Reshaping a minibinder for a microsporidian MIP18 family-like protein

The surface this binder covers is a patch of helices and adjoining loops on a MIP18 family-like domain-containing protein from Microsporidia. The helices offer mostly nonpolar side chains, along with a glutamine and an arginine, while the loops are more polar, with serine, histidine, asparagine and glutamate among their residues. The binder is a helical miniprotein of 68 residues.

Target sequence: MNENPIIQDINEPRIKLELKNNKLINITVDTIYELLRDIKDPEHPNTLEDLGIINKSGIKIGVIESSNIGEIESSVEKQDFLSNNDKNEMFLFKKGVSITDYGLPINYIDISFVPTIPHCSMAALIGLSIKRQLMKFVDEKYWIRVYIAAETHVNELALNKQLNDKDRVMAAFENEAIVDLIDMCLP

Starting binder sequence: MEEARRRAEELLREVRELGVKLYGEEFEERFDIVEEFYRSGFLSDEEVIQFVESLEVLRKIREEALSQ

The predicted pose of the binder on its target:
């Protein structure tokens, strides 16, 4: 139960988001931050930006390519890889990517957020709200992962596992009570 | 399996009763969300036990109960 959160004094400059078919045309740290900054905390009348729950340093955007997978294999002695296709599937499984998409490169977006206190009971709801917002406005080709920042929550490891488990996230998004709460937080 | 479910349900009931008694409706509203995570399957029996046992509110509840 949070008593009095610290509200940040300095907000990032606003940018205009350009959409095509309801999806962001440009995927950058700035555009992703703009999507997330106005999400409201479920426990306070404040946004994730106001409370310092998200910041640009917690947003990572990148790509996994076939050449990168091969370079990783040559620079790291891996004997658990079977074949080139099997290696790609194993690597994608470690990253939580579905094996039904062999179309490399794989684009990813990682969001790390900081709950207001280490025992925040709503940290999972914040993570789900971030994921739902990104799923709405980011092209499906992007692998979206959402994490509670390390050492900022007593349950970070366990919750991060659920937040990035496809079946667990789907179960939450099929629950009307949870979705109603998330939708109340989304801008 | 059946033992873990029973433990989870007992723990949730216990924490709700004590939390509502000590902190009232605000605690209850927040705790409803934890129970929805369990009901939805987002948290399993053992995961909801671990989650609830790690909450700061549970520690505070136990401390207040012992200090009485």

All structures and outcomes here are computed rather than measured, so real binding may differ. Each mutant is made from the running best, initially the starting design, and compared with it. Replacements are always in the binder.

Mutant 1. Phenylalanine 37 to leucine changes a residue in the binder's second helix whose ring rests on the target's Ala124, Leu125, Leu128 and Ile178. The replacement is predicted to be harmful and is dropped. The mutant cannot be placed on the target with confidence, so its contacts are unknown. Leucine is still nonpolar, but it probably fills this patch less completely than the ring does.

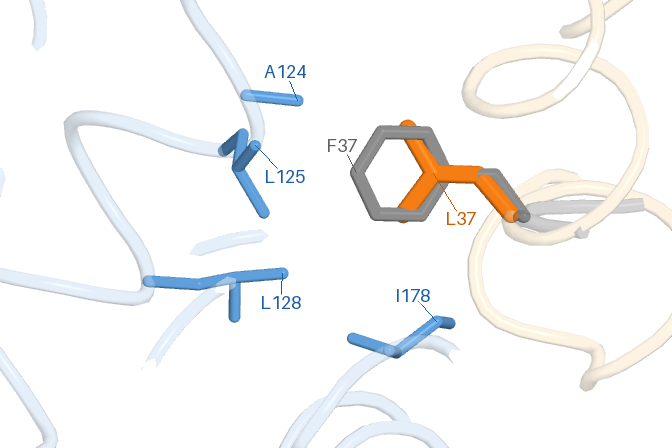
Phenylalanine 37 to leucine, with the old side chain in gray, the new one in orange, and the target's Ala124, Leu125, Leu128 and Ile178 in blue. Each close-up shows one of several predicted models, with close polar atoms joined by dashes; the text counts only contacts that most of the models share.

Mutant 2. Glycine 41 to methionine adds a side chain in the loop after the second helix, where the glycine only grazes the target's Arg168 and Ala171. Predicted binding is weaker, and glycine stays. No reliable arrangement of the complex emerges. Glycine allows backbone angles that other residues resist, so methionine may strain the turn, or it may simply lack room.

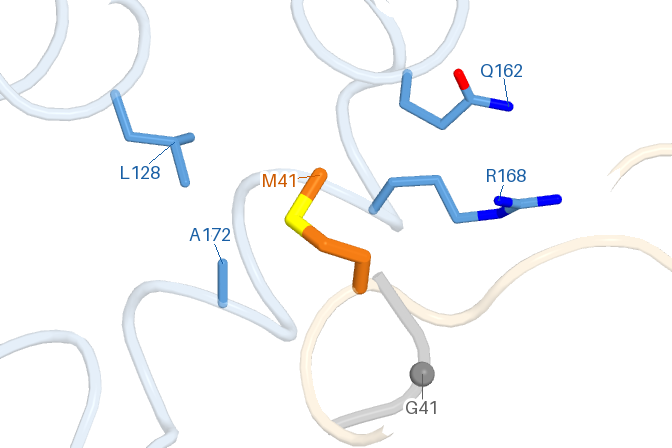
Glycine 41 to methionine, overlaid on the earlier design's pose, with the target's Leu128, Gln162, Arg168 and Ala172.

Mutant 3. Arginine 30 to phenylalanine alters a second-helix residue that lies against the target's Met1 and Glu43 and forms a salt bridge with the glutamate. This is predicted to be harmful, so the starting design remains the running best. Where the mutant would sit is uncertain. An uncharged ring cannot pair with glutamate as arginine does, which is a likely cause.

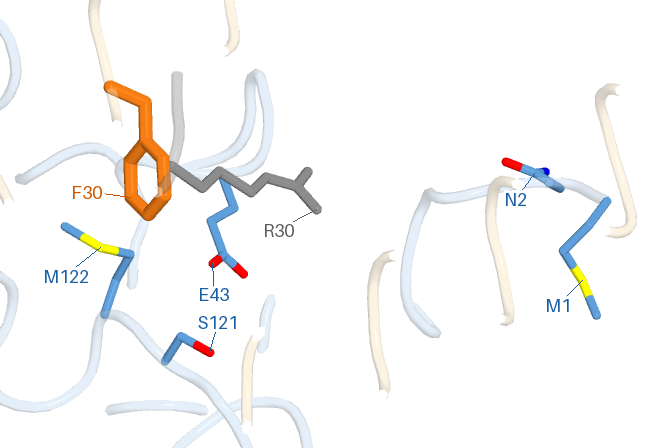
Arginine 30 to phenylalanine, with the target's Met1, Asn2, Glu43, Ser121 and Met122.

Mutant 4. Phenylalanine 37 to methionine returns to the ring that covers the target's Ala124, Leu125, Leu128 and Ile178. Predicted binding weakens, and the replacement is set aside. The modelled complex is too doubtful to yield contacts. With both leucine and flexible methionine falling short, the patch seems to prefer a broad, flat ring over nonpolar character alone.

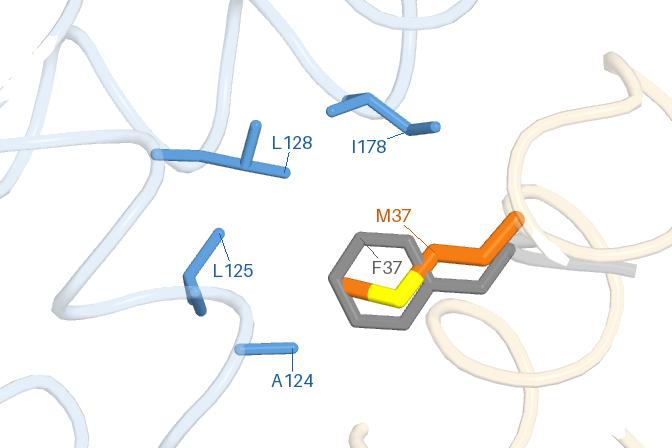
Phenylalanine 37 to methionine, with the target's Ala124, Leu125, Leu128 and Ile178.

Mutant 5. Glutamate 26 to leucine removes a charge from the second helix, at a position with no consistent target contact. The change is predicted to be harmless, but it brings no gain and is not kept. The mutant's placement is unsure, so the most one can infer is that this charge matters little in the starting design.

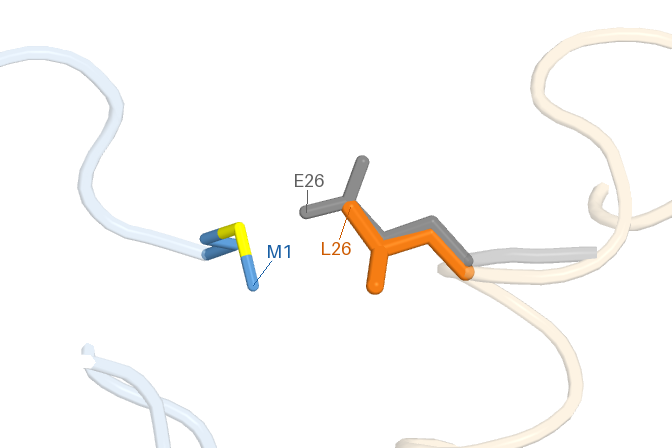
Glutamate 26 to leucine, with the target's Met1.

Mutant 6. Alanine 8 to valine enlarges a residue in the first helix, away from the target. It is predicted to be harmful, and alanine is retained. There is no trustworthy model of the bound mutant, and contacts do not explain the loss. Valine branches close to the backbone and suits helices less well than alanine, so it may disturb the binder's own fold.

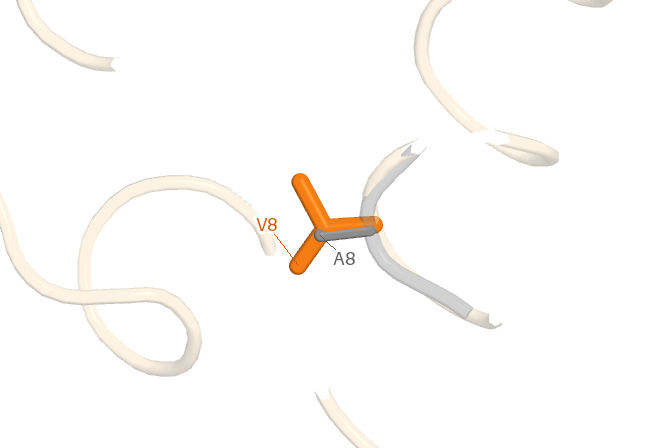
Alanine 8 to valine, overlaid on the earlier design's pose, with no target residue near enough to be drawn.

Mutant 7. Glutamate 36 to tyrosine replaces a second-helix residue that hydrogen bonds to the target's Asn175 and leans on its Ala177 and Ile178. Predicted binding is weaker, leaving the running best unchanged. The prediction does not settle on a binding position. The bulky ring may fit poorly here, or fail to reproduce the glutamate's polar contact.

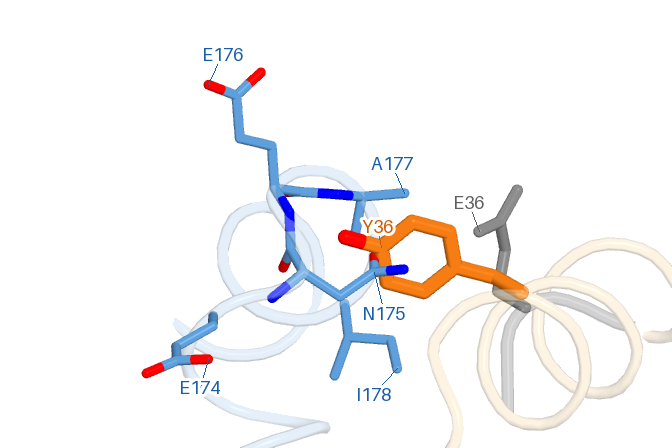
Glutamate 36 to tyrosine, overlaid on the earlier design's pose, with the target's Glu174 through Ile178.

Mutant 8. Aspartate 32 to arginine reverses a charge on the second helix, where the aspartate makes no lasting contact with the target. The replacement is predicted to be helpful, and this mutant becomes the running best. The new arginine has no regular target partner either, but the binder's Arg30 now also rests against the target's Met122. The benefit may be indirect: arginine favors a helix more than aspartate does, and it could relieve repulsion in this acidic stretch of the binder.

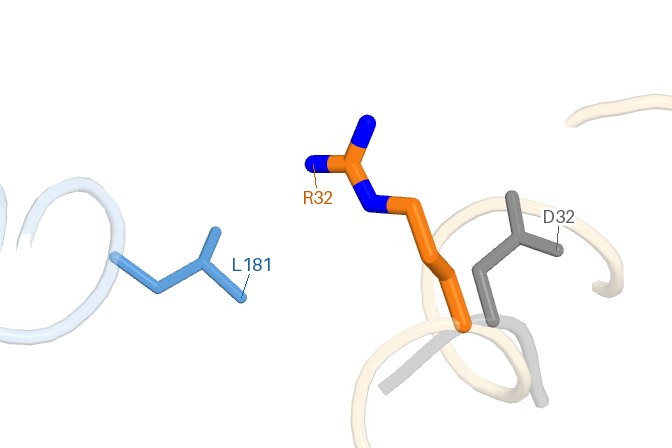
Aspartate 32 to arginine, with the target's Leu181.

Mutant 9. Phenylalanine 42 to lysine changes a loop residue nestled among the target's Ala124, Leu128, Gln162, Leu163, Arg168 and Ala172, with a backbone hydrogen bond to that arginine. Predicted binding is much weaker, and the mutant is discarded. Its contacts cannot be assigned reliably. Lysine would bring a positive charge into a largely nonpolar pocket beside the target's Arg168, probably adding to the cost of losing the ring.

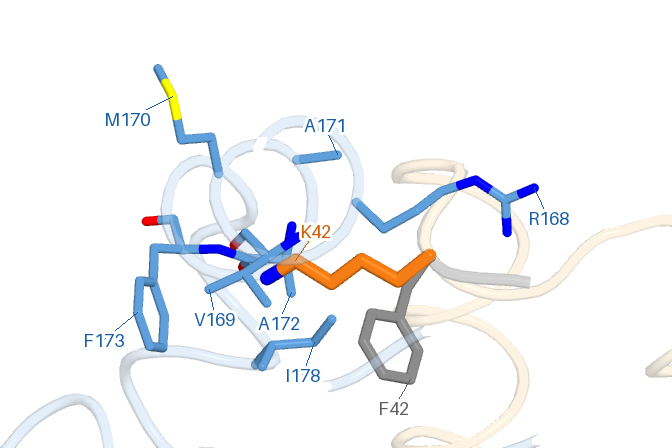
Phenylalanine 42 to lysine, overlaid on the earlier design's pose, with the target's Arg168 through Phe173 and Ile178.

Mutant 10. Arginine 30 to phenylalanine is now made in the binder carrying Arg32, where Arg30 touches the target's Met1 and Met122 and bridges to its Glu43. It is predicted to be very harmful, so Arg30 stays. The bound arrangement is again unresolved. A loss in both backgrounds supports the idea that this spot favors a long, positively charged side chain.

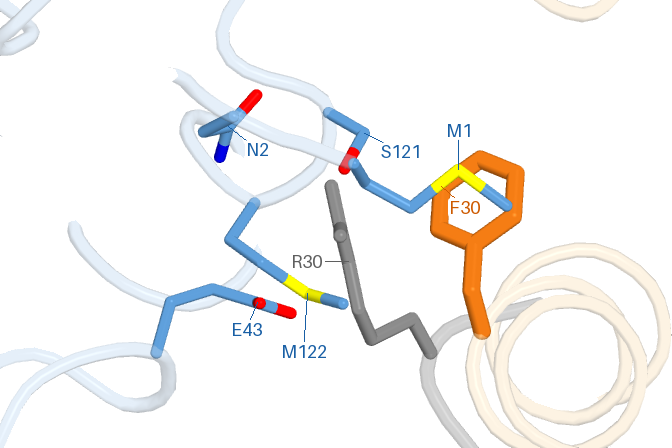
Arginine 30 to phenylalanine, shown with Met1, Asn2, Glu43, Ser121 and Met122 of the target.

Mutant 11. Glutamate 36 to arginine flips the charge of the residue that hydrogen bonds to the target's Asn175 and contacts its Ala177 and Ile178. Predicted binding is far weaker, and glutamate is kept. No dependable picture of the complex results. Arginine and tyrosine are both larger than glutamate and both lack its negative charge, so either feature could account for the two losses.

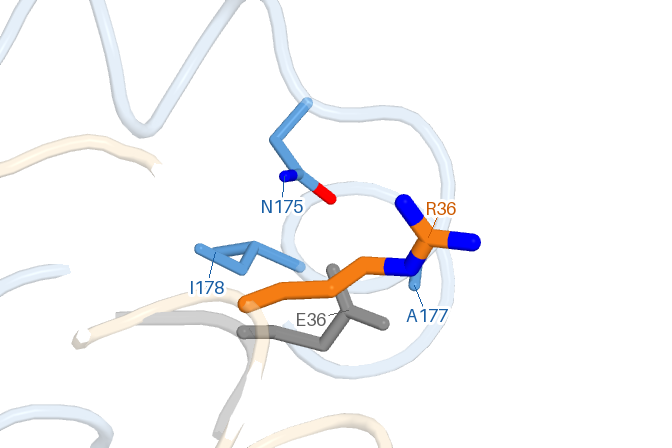
Glutamate 36 to arginine, with the target's Asn175, Ala177 and Ile178.

Mutant 12. Isoleucine 33 to lysine and glutamate 47 to glutamine come together. Ile33, in the second helix, sits against the target's Met122, Ile178 and Leu181, while Glu47, in the third, touches and hydrogen bonds to the target's Gln162 and forms a salt bridge with its Arg168. The pair is predicted to be harmful, and neither is carried forward. The mutant's position on the target is unclear. A charge among nonpolar residues and a forfeited salt bridge are both plausible causes, and their effects cannot be separated.

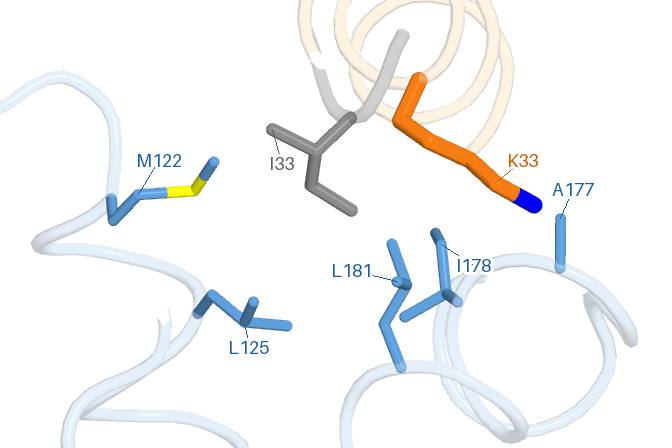
Isoleucine 33 to lysine, overlaid on the earlier design's pose, with the target's Met122, Leu125, Ala177, Ile178 and Leu181.

Mutant 13. Phenylalanine 42 to asparagine puts a small, neutral, polar residue in place of the loop ring that lies among the target's Ala124, Leu128, Gln162, Leu163, Arg168 and Ala172. This is predicted to be very harmful, and the running best stands. The new contacts cannot be read with any certainty. Since asparagine fares badly without carrying lysine's charge, the shared problem is probably the missing ring.

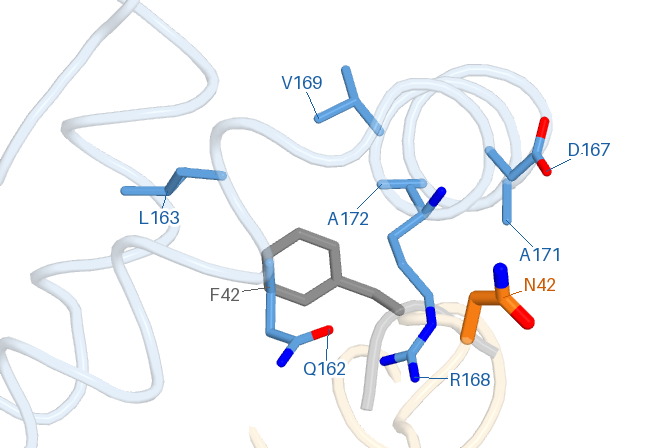
Phenylalanine 42 to asparagine, overlaid on the earlier design's pose, with target residues including Gln162, Leu163, Arg168 and Ala172.

Mutant 14. Leucine 58 to aspartate changes a loop residue beyond the third helix that has no persistent contact with the target. Predicted binding is stronger, so Asp58 joins Arg32 in the running best. The aspartate also stays clear of the target, and contacts do not explain the gain. It may suit the local backbone or exposure to water better than leucine does.

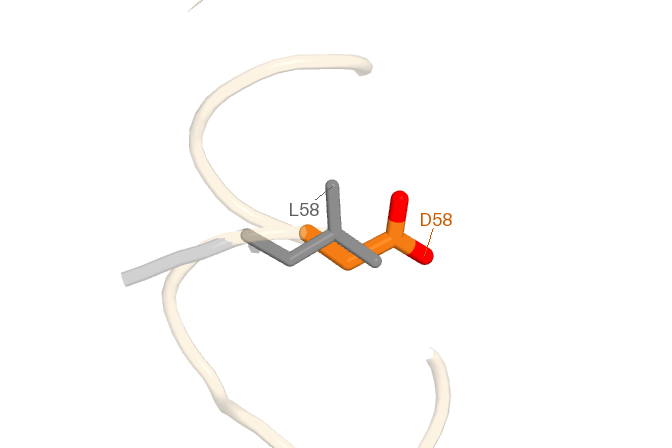
Leucine 58 to aspartate, with no target residue close enough to be drawn.

Mutant 15. Leucine 55 to threonine shortens a third-helix residue that only brushes the target's His119 and Ser121. The replacement is predicted to be helpful and is carried forward. Thr55 settles against the target's Ser121, which also gains hydrogen bonds from the binder's Arg30 and Glu56. The binder's Ile33 now reaches the target's Leu125, while the binder's Phe51 loses a contact with the target's Asn155. A smaller, polar side chain may let the binder sit closer to this polar loop.

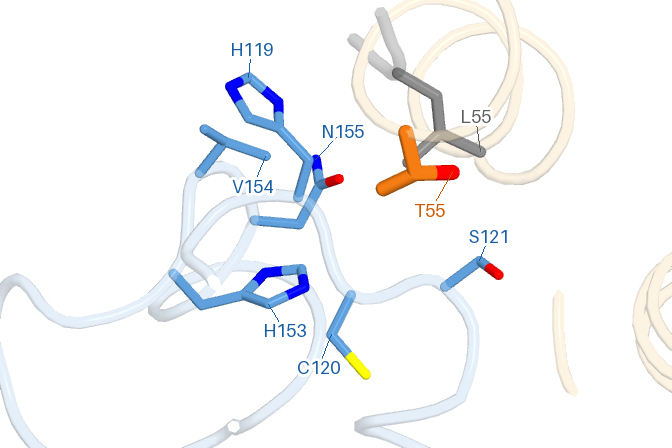
Leucine 55 to threonine, with the target's His119, Cys120, Ser121, His153, Val154 and Asn155.

Mutant 16. Phenylalanine 42 to tyrosine and leucine 43 to phenylalanine change neighbors in the loop. Phe42 at this point contacts the target's Ala124, Leu128, Gln162, Arg168 and Ala172, and Leu43 touches the same Gln162. Predicted binding is stronger, and both replacements enter the running best. Tyr42 keeps the backbone hydrogen bond to the target's Arg168 and the old contacts except Ala124, while Phe43 reaches the target's Leu159 as well as Gln162. Nearby, the binder's Ser40 moves from the target's Asn175 to Ile178, and the binder's Glu36 gives up its hydrogen bond to the former and its contact with the latter. Keeping a ring at 42 while covering more nonpolar surface at 43 may explain the gain, but neither replacement can be credited alone.

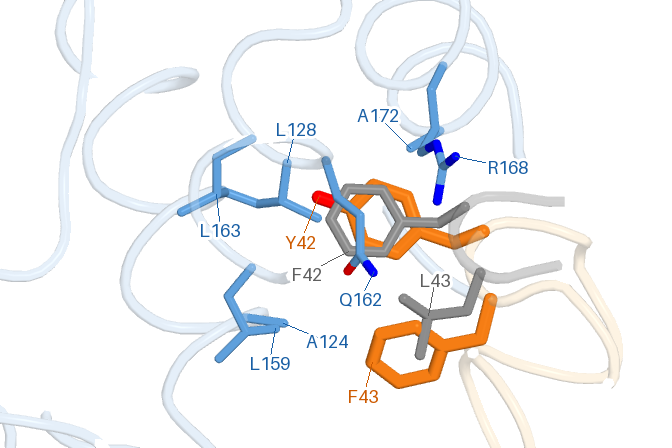
Phenylalanine 42 to tyrosine and leucine 43 to phenylalanine, with target residues including Leu128, Leu159, Gln162, Arg168 and Ala172.

Mutant 16 is the best design overall, with a confidently modelled interface and predicted binding far stronger than at the start. It carries aspartate 32 to arginine, phenylalanine 42 to tyrosine, leucine 43 to phenylalanine, leucine 55 to threonine and leucine 58 to aspartate.

Final binder sequence: MEEARRRAEELLREVRELGVKLYGEEFEERFRIVEEFYRSGYFSDEEVIQFVESTEVDRKIREEALSQ

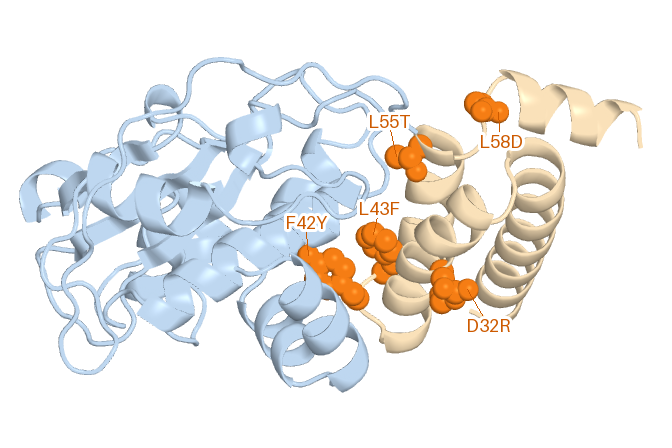
The whole final complex, with the target in pale blue, the binder in pale orange and the side chains that differ from the start as orange spheres.

Against this target, the predictions favor an aromatic center. Binder position 37 does best with phenylalanine over the target's Ala124, Leu125, Leu128 and Ile178, and position 42 with a ring beside the target's Leu128 and Arg168, the best combination tried being tyrosine there with phenylalanine at 43. The binder's Ile33 and Phe51 extend this nonpolar cover to the target's Met122 and Leu159.

Around that center, the predictions favor polar partners: arginine at binder position 30 for the target's Glu43, and a small polar residue such as threonine at 55 for its Ser121. The binder's Glu47 pairs with the target's Arg168, though it is never tested alone. Glutamate is preferred to tyrosine or arginine at 36, even though its hydrogen bond is absent from the final model. Away from direct contact, the binder does better with Arg32 and Asp58. The changes to avoid in the binder are removing the ring at 37 or especially 42, trading Arg30 for a nonpolar ring, and adding bulk at Gly41 or Ala8.